Biochemist: How does a binder cover an exposed greasy patch while satisfying the polar and charged groups around it? That is the problem at this largely helical site on an M15 family metallopeptidase from Eubacteriales.

The target sequence is MDEFTTWDILALSEYKYLPFYDEAQEKEYLRYHKLHKHCNWIEAITYVNIGLLEEFYSNITLISNPDNPLVLVNKYRQLPSEYTPCDLEPIDVQFNPQGLLLRRDARIAFEDMCSGAAKEGLHLEAISTFRSFSYQNKVYLKNKLPDMNMEDYQRERDKVSARAGHSEHQTGLAVDINDLEQTFENTPEGRWLADHAHWYGFILRYPKGRERITGYDYEPWHFRYLGKELAKAVHQSNLTYDEYYIRYLHSF

The starting 66-residue minibinder is MVLSDWEAVKAFLRMYKQAKRNGDKEKADKYKSIADGMDSHPESEYYSFLEEKGLIDEVIRFAEEQ

A model of the two together, with the target as the first chain:
């Protein structure tokens, strides 16, 4: 706080025109920009509005409209424990013999994406889709032994798995495709998805190099449905959905 | 109206910007010197510092206009 100058205040004032600028956060913008000297002002404002001055899983917001297909779920925004989408549908058996569940529009779009990949001789298989709050808790804790310290477990586990309520899988809009290894990016299917998923309404949710923003290691298999128009826009922006939502979709 | 220290410094810096835009070099240079001096003071002293410089009535009027 006391480390910024009046000239920093003046510099920040040039950004009040931004639709996501929050006057209540001005001192936080100054603090973040000072602490992160490689960030420009637009980035500092974006990152503060995401919540990045605080550690992940602090200052949590309970999501009030979990059904919104544009919902942002991350380590600062929690879905209600009882939330389950009412429009979950099984993926057609020709595309998924297990009949894993996605919300209706995401299911239709995923099947279209599978068909598009098949025209190029590629096979897409959903290996994880909808997970309930309680099931996500089991997934999060799967490697926890009774004598492990919970904080130590969480420190490593948080890099690769969401705490219950903080997983996009509970929205029914997320799909893990083919493989849960980073080497998936080197397969023909992984490369095709990186280049084409946005044409079918899906984005790569946890891109490489963005771990400080998303809180997750790179996941080349995890795709989030947003619809074709928005998925193309997010892809073209080169922003994470955390950033894109804050700049363009969140009401201030 | 009563301004907080934070409100006072923001209004003062708008006065500086206006002087620059209007080409009023004498005012702009004066306000720049005052802004530099404010950085030797904690935020809790911004209002009283501007008052000491004889600017606080103008700062208040500026804040009230926008």
């Amino acid at each position: 706080m006391d480390e910024f100058t009046t000239w920093d205040i003046l510099a920040l004032s040039e950004y009040k025109y931004l639709p996501f600028y929050d006057e209540a956060q001005e001192k936080e913008y100054l603090r973040y920009h000072k602490l992160h000297k490689h960030c420009n002002w637009i980035e500092a404002i974006t990152y503060v509005n995401i919540g990045l001055l605080e550690e992940f899983y602090s200052n949590i917001t309970l999501i009030s409209n979990p059904d919104n297909p544009l919902v942002l779920v991350n380590k600062y925004r929690q879905l209600p424990s009882e939330y389950t989408p009412c429009d979950l549908e099984p993926i057609d058996v020709q595309f998924n013999p297990q009949g894993l569940l996605l919300r209706r529009d995401a299911r239709i779009a995923f099947e279209d994406m599978c068909s598009g990949a098949a025209k190029e001789g590629l096979h897409l298989e959903a290996i994880s889709t909808f997970r309930s709050f309680s099931y996500q808790n089991k997934v999060y804790l799967k490697n926890k032994l009774p004598d492990m310290n919970m904080e130590d477990y969480q420190r490593e586990r948080d890099k690769v798995s969401a705490r219950a309520g903080h997983s996009e899988h509970q929205t029914g809009l997320a799909v893990d495709i083919n493989d849960l290894e980073q080497t998936f990016e080197n397969t023909p299917e992984g490369r095709w998805l990186a280049d084409h998923a946005h044409w079918y309404g899906f984005i790569l949710r946890y891109p490489k190099g963005r771990e400080r923003i998303t809180g997750y290691d790179y996941e080349p298999w995890h795709f989030r449905y947003l619809g074709k128009e928005l998925a193309k826009a997010v892809h073209q922006s080169n922003l994470t959905y955390d950033e894109y939502y804050i700049r363009y979709l969140h009401s201030f | 109206m009563v301004l907080s220290d934070w409100e006072a410094v923001k209004a003062f810096l708008r006065m500086y910007k206006q002087a620059k835009r209007n080409g009023d070099k004498e005012k702009a240079d004066k306000y720049k010197s005052i802004a530099d001096g404010m950085d030797s003071h904690p935020e809790s002293e911004y209002y009283s510092f501007l008052e000491e410089k004889g600017l606080i009535d103008e700062v208040i009027r500026f804040a009230e206009e926008q």

Structural biologist: The target offers Phe4, Trp7, Ile9, Leu10 and Leu30, among threonines, glutamates and lysines. All the structures and changes in binding here are computed, not measured. Each design is compared with its parent, the best one so far.

Biochemist: What happens with aspartate 36 to methionine plus aspartate 39 to asparagine, in the binder's second helix?

Structural biologist: That design is far less likely to bind, by the model. In the parent, Asp36 hydrogen-bonds to target Trp7, while Asp39 rests against target Thr5 and Thr6 and hydrogen-bonds to Thr6, including its backbone. The variant cannot be placed reliably, and neither mutation can be blamed alone.

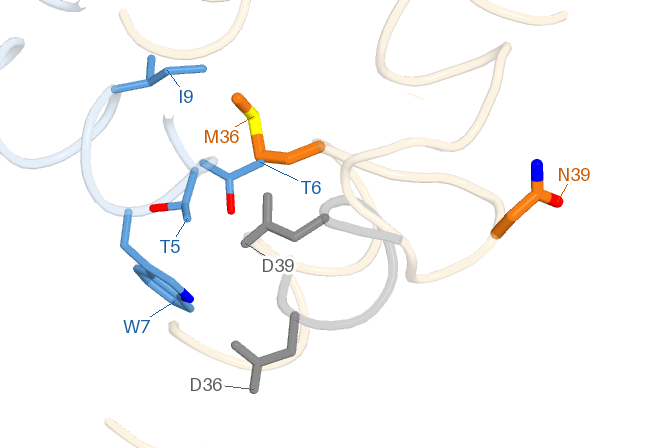
Aspartate 36 to methionine and aspartate 39 to asparagine are overlaid on the parent's pose, with old side chains gray, new ones orange, and target Thr5, Thr6, Trp7 and Ile9 blue. Only one of the repeated predictions is pictured each time, with dashes for its possible hydrogen bonds; the text follows the consensus of the predictions, so the two can differ.

Biochemist: And aspartate 36 to lysine alone?

Structural biologist: Predicted binding becomes much less likely. Where Asp36 bonded to target Trp7, there is now no trustworthy arrangement to inspect. A long, positive side chain may suit this spot poorly.

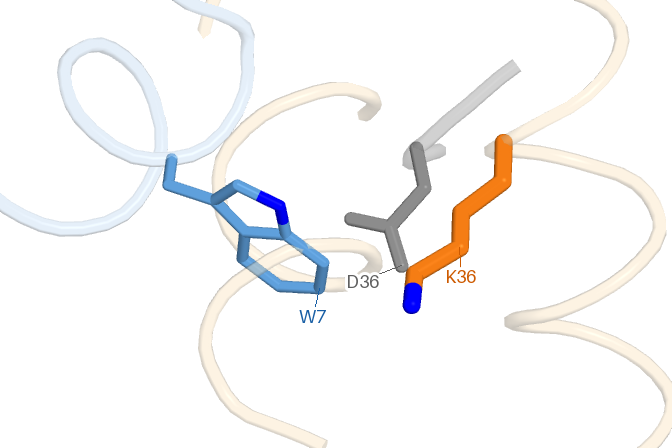
Aspartate 36 to lysine is laid onto the parent's pose beside target Trp7.

Biochemist: What about lysine 32 to glutamate, in the same helix?

Structural biologist: The model finds it more likely to bind, so it becomes the parent. Both side chains lie against target Trp7, so the contacts don't explain the gain. Negative charge may be preferable here.

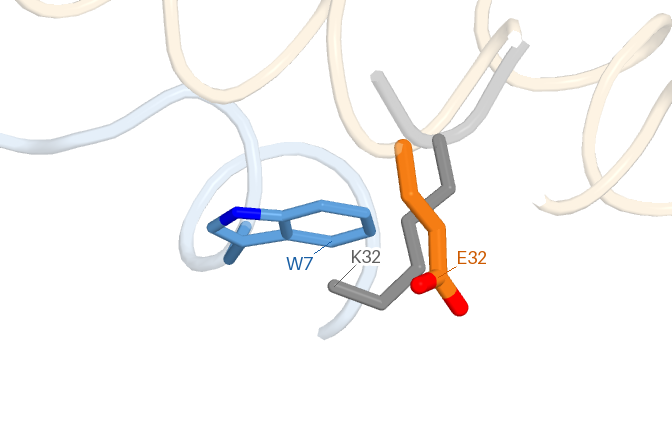
Lysine 32 to glutamate is shown with target Trp7.

Biochemist: How does methionine 38 to isoleucine fare?

Structural biologist: It is less likely to bind, by the model. Either residue touches target Thr6 from the second helix, but binder Val9 loses contact with target Ile9. Isoleucine branches close to the backbone, which may fit this helix less comfortably.

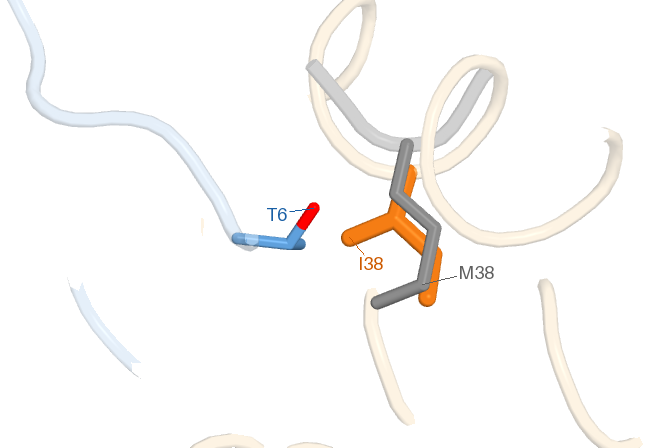
Methionine 38 to isoleucine appears beside target Thr6.

Biochemist: And lysine 10 to histidine, in the first helix?

Structural biologist: The modelled chance of binding falls. Lys10 forms a salt bridge with target Glu26. Histidine instead touches target Ile9 and hydrogen-bonds to target Lys16 and Glu26. Those contacts from a mostly neutral ring apparently don't replace the charge pair.

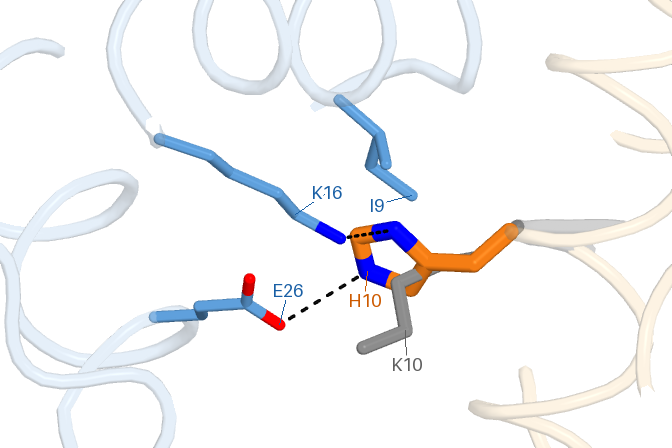
Lysine 10 to histidine is drawn with target Ile9, Lys16 and Glu26.

Biochemist: What about leucine 13 to glutamine with aspartate 36 to asparagine?

Structural biologist: Binding is far less likely, by the model, and no dependable placement emerges. The parent's Leu13, in the first helix, covers target Ile9 and Leu10, while Asp36 bonds to target Trp7. A polar amide probably suits that greasy pair badly, but removing the charge at 36 could also matter.

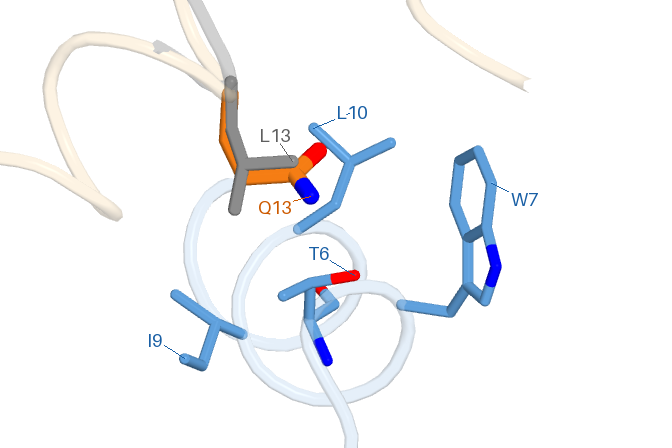
Leucine 13 to glutamine is shown near target Thr6, Trp7, Ile9 and Leu10.

Biochemist: And tyrosine 46 to phenylalanine, in the third helix?

Structural biologist: The model rates it less likely to bind. Tyr46 only grazes target Thr6, and phenylalanine, lacking the hydroxyl, keeps no consistent target contact. So faint a contact explains little.

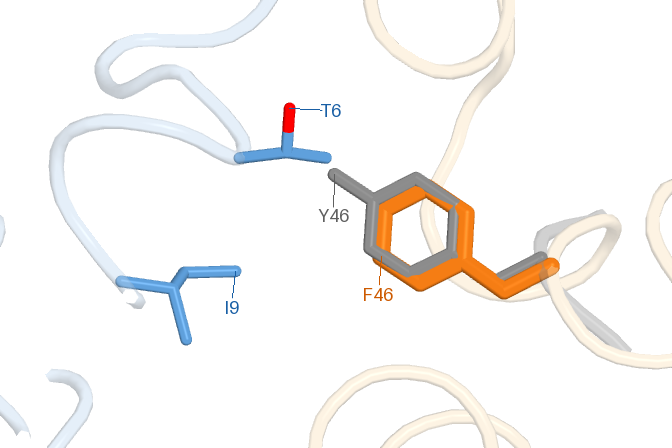
Tyrosine 46 to phenylalanine appears with target Thr6 and Ile9.

Biochemist: What does tyrosine 16 to methionine do?

Structural biologist: It makes binding less likely in the prediction. From the first helix, Tyr16 spans target Trp7 and Leu10, whereas methionine reaches only Trp7. Binder Ala35 also loses Trp7, although binder Leu13 gains target Thr6. The broad ring probably covers this surface better than a thin chain.

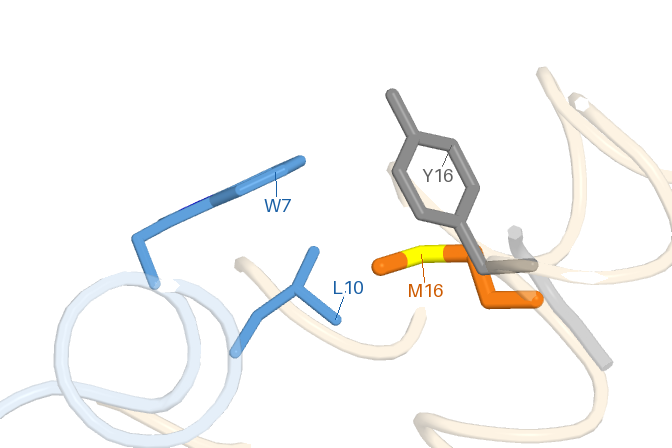
Tyrosine 16 to methionine is drawn beside target Trp7 and Leu10.

Biochemist: How about glutamate 32 to aspartate with aspartate 39 to leucine?

Structural biologist: This design is much less likely to bind, by the model, and has no reliable placement. Shortening Glu32 may withdraw it from target Trp7, and leucine's side chain cannot make Asp39's hydrogen bonds to target Thr6. The two effects can't be separated.

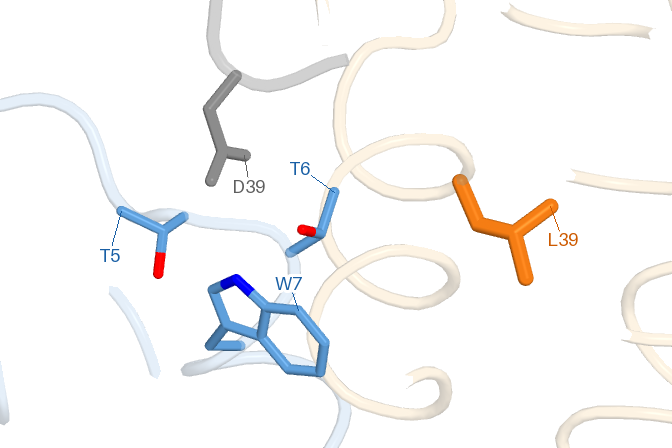
Aspartate 39 to leucine is overlaid on the parent's pose near target Thr5, Thr6 and Trp7.

Biochemist: And lysine 17 to isoleucine, in the first helix?

Structural biologist: The predicted likelihood of binding drops sharply, leaving no convincing complex. Lys17 lies against target Leu10 and forms a salt bridge with target Glu14. Isoleucine offers hydrocarbon without the reach or charge, which plausibly accounts for the loss.

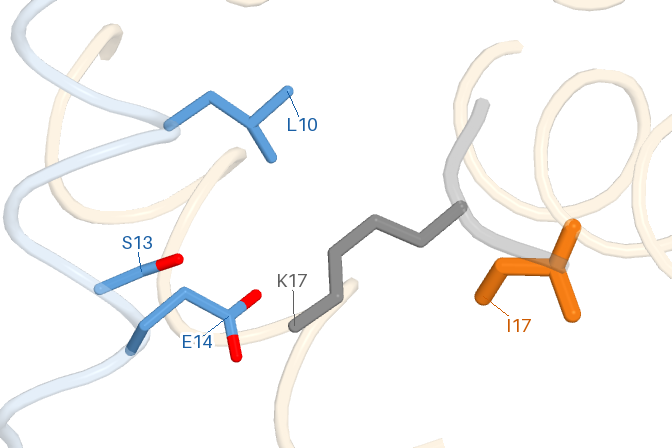
Lysine 17 to isoleucine is laid onto the parent's pose by target Leu10, Ser13 and Glu14.

Biochemist: What about glutamate 43 to glutamine, in the third helix?

Structural biologist: By the model, it is less likely to bind. Glu43's salt bridge with target Lys27 gives way to contact with target Phe4 and a hydrogen bond to its backbone. Binder Lys17 gains a hydrogen bond to target Ser13, and binder Tyr46 settles against target Thr6. Again, the charge pair seems worth more than its replacements.

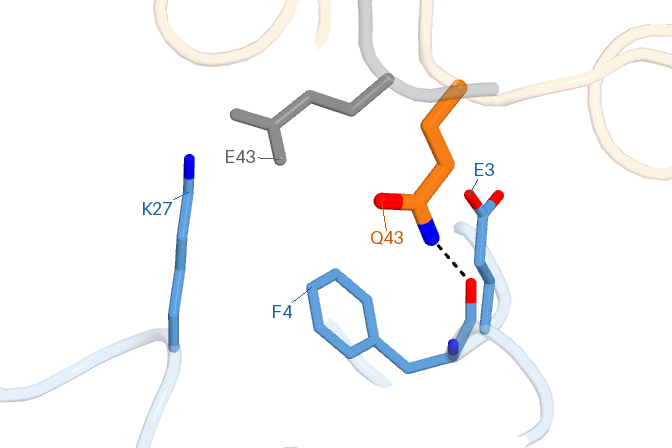
Glutamate 43 to glutamine is shown with target Glu3, Phe4 and Lys27.

Biochemist: And leucine 13 to valine?

Structural biologist: Computed binding is less likely. Valine still touches target Ile9 and Leu10, but binder Trp6 loses target Phe4 and Glu26, and binder Ala35 loses its backbone hydrogen bond to target Thr6. New hydrogen bonds join binder Lys17 to target Ser13 and binder Tyr46 to target Phe4's backbone. The shorter side chain may shift how the binder sits.

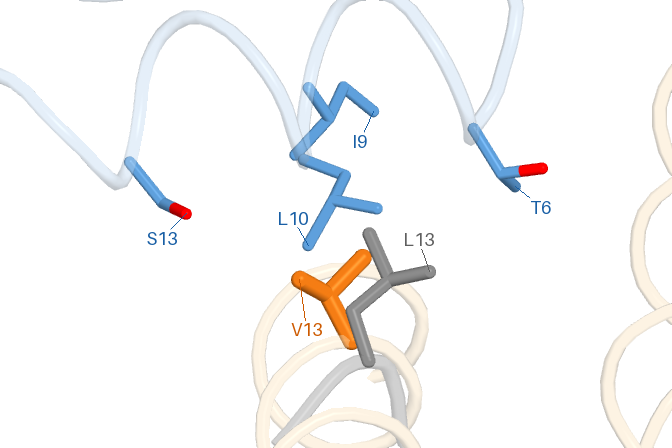
Leucine 13 to valine appears among target Thr6, Ile9, Leu10 and Ser13.

Biochemist: What happens with arginine 14 to glutamate plus methionine 38 to leucine?

Structural biologist: The design is more likely to bind, by the model, and both mutations carry forward. In the first helix, Arg14 has no lasting target contact, whereas glutamate forms a salt bridge with target Lys16. Leu38 keeps methionine's contact with target Thr6. Binder Leu13 gains Thr6 too, binder Lys17 hydrogen-bonds to target Ser13, and binder Val9 loses target Ile9. The new charge pair is a plausible contributor, but neither mutation is tested alone.

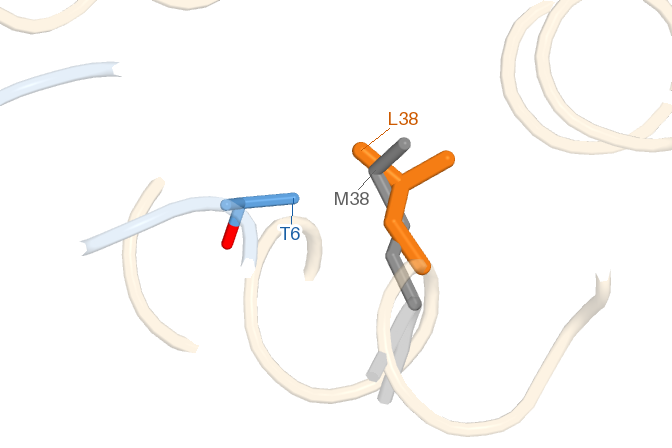
Methionine 38 to leucine is drawn beside target Thr6.

Biochemist: And leucine 13 to methionine with aspartate 39 to arginine?

Structural biologist: The model makes binding far less likely. Met13 keeps target Thr6, Ile9 and Leu10 and adds Trp7, and binder Val9 regains Ile9. Arg39 leans on target Thr5 and Trp7 but lacks aspartate's hydrogen bonds to Thr6. I suspect that loss, though methionine may contribute.

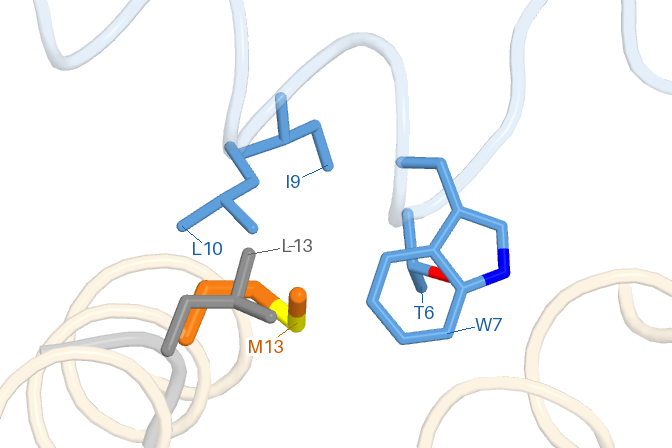
Leucine 13 to methionine is shown with target Thr6, Trp7, Ile9 and Leu10.

Biochemist: How does tryptophan 6 to glutamate fare, in the first helix?

Structural biologist: It is predicted to be much less likely to bind, with no credible placement. Binder Trp6 contacts target Phe4, Ile9, Lys27 and Leu30 and hydrogen-bonds to Glu26. Glutamate probably leaves that surface uncovered and may repel Glu26.

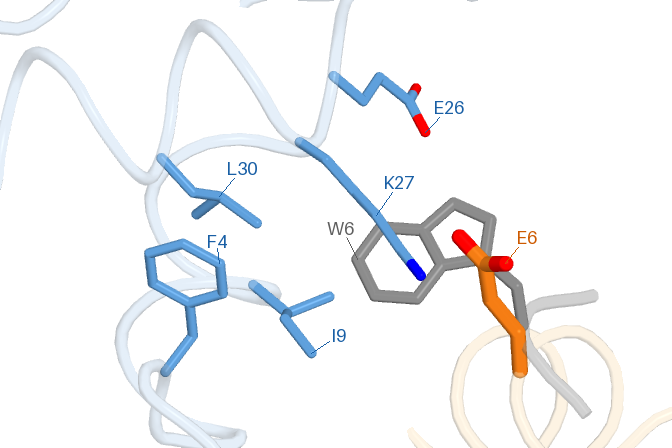
Tryptophan 6 to glutamate appears among target Phe4, Ile9, Glu26, Lys27 and Leu30.

Biochemist: And alanine 35 to methionine, in the second helix?

Structural biologist: Binding becomes more likely, by the model, and the mutation is kept. Met35 retains alanine's backbone hydrogen bond to target Thr6 and its contact with Trp7, and now also nestles against Thr6. The longer chain may fill spare room. Binder Tyr16 loses contact with Trp7, and binder Asp36 loses its hydrogen bond there, so neither interaction appears indispensable.

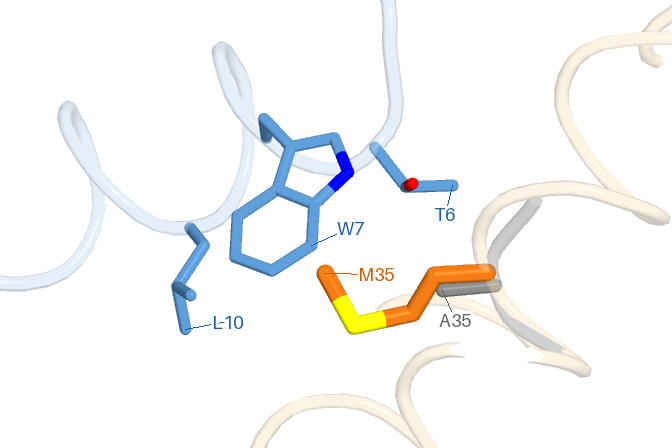
Alanine 35 to methionine is drawn with target Thr6, Trp7 and Leu10.

Biochemist: Which design is best overall?

Structural biologist: That one, combining lysine 32 to glutamate, arginine 14 to glutamate, methionine 38 to leucine and alanine 35 to methionine. By the model, it is far more likely to bind than the starting design, and its interface is confidently predicted.

Its sequence is MVLSDWEAVKAFLEMYKQAKRNGDKEKADKYESIMDGLDSHPESEYYSFLEEKGLIDEVIRFAEEQ

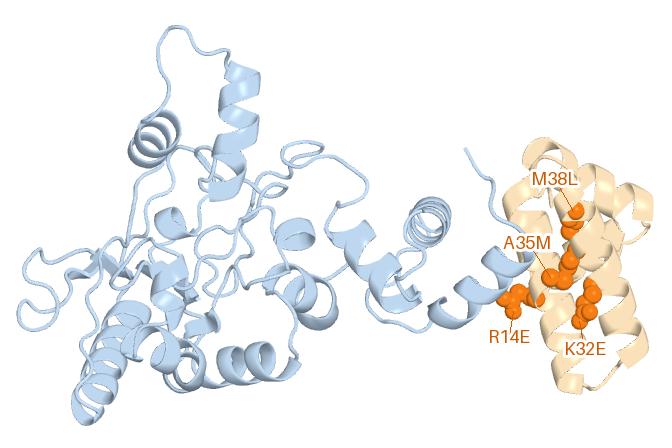
The whole final complex shows the target in pale blue and the binder in pale orange, with side chains that differ from the start as orange spheres.

Biochemist: So what does this target want from a binder?

Structural biologist: The predictions favor a well-covered hydrophobic center: the binder's large Trp6 against target Phe4, Ile9 and Leu30, Leu13 across target Ile9 and Leu10, and aromatic Tyr16 on Leu10. Around target Thr6 and Trp7, they favor binder Met35 and acidic Glu32 and Asp36. Leu38 and the hydrogen-bonding Asp39 also appear suitable, though their evidence comes from paired mutations.

At the rim, they favor complementary charges, with binder Lys10, Glu14, Lys17 and Glu43 facing target Glu26, Lys16, Glu14 and Lys27, respectively. They disfavor trading salt bridges for neutral contacts, making the central side chains smaller or polar, removing Tyr46's hydroxyl, and putting lysine at binder position 36 or isoleucine at 38.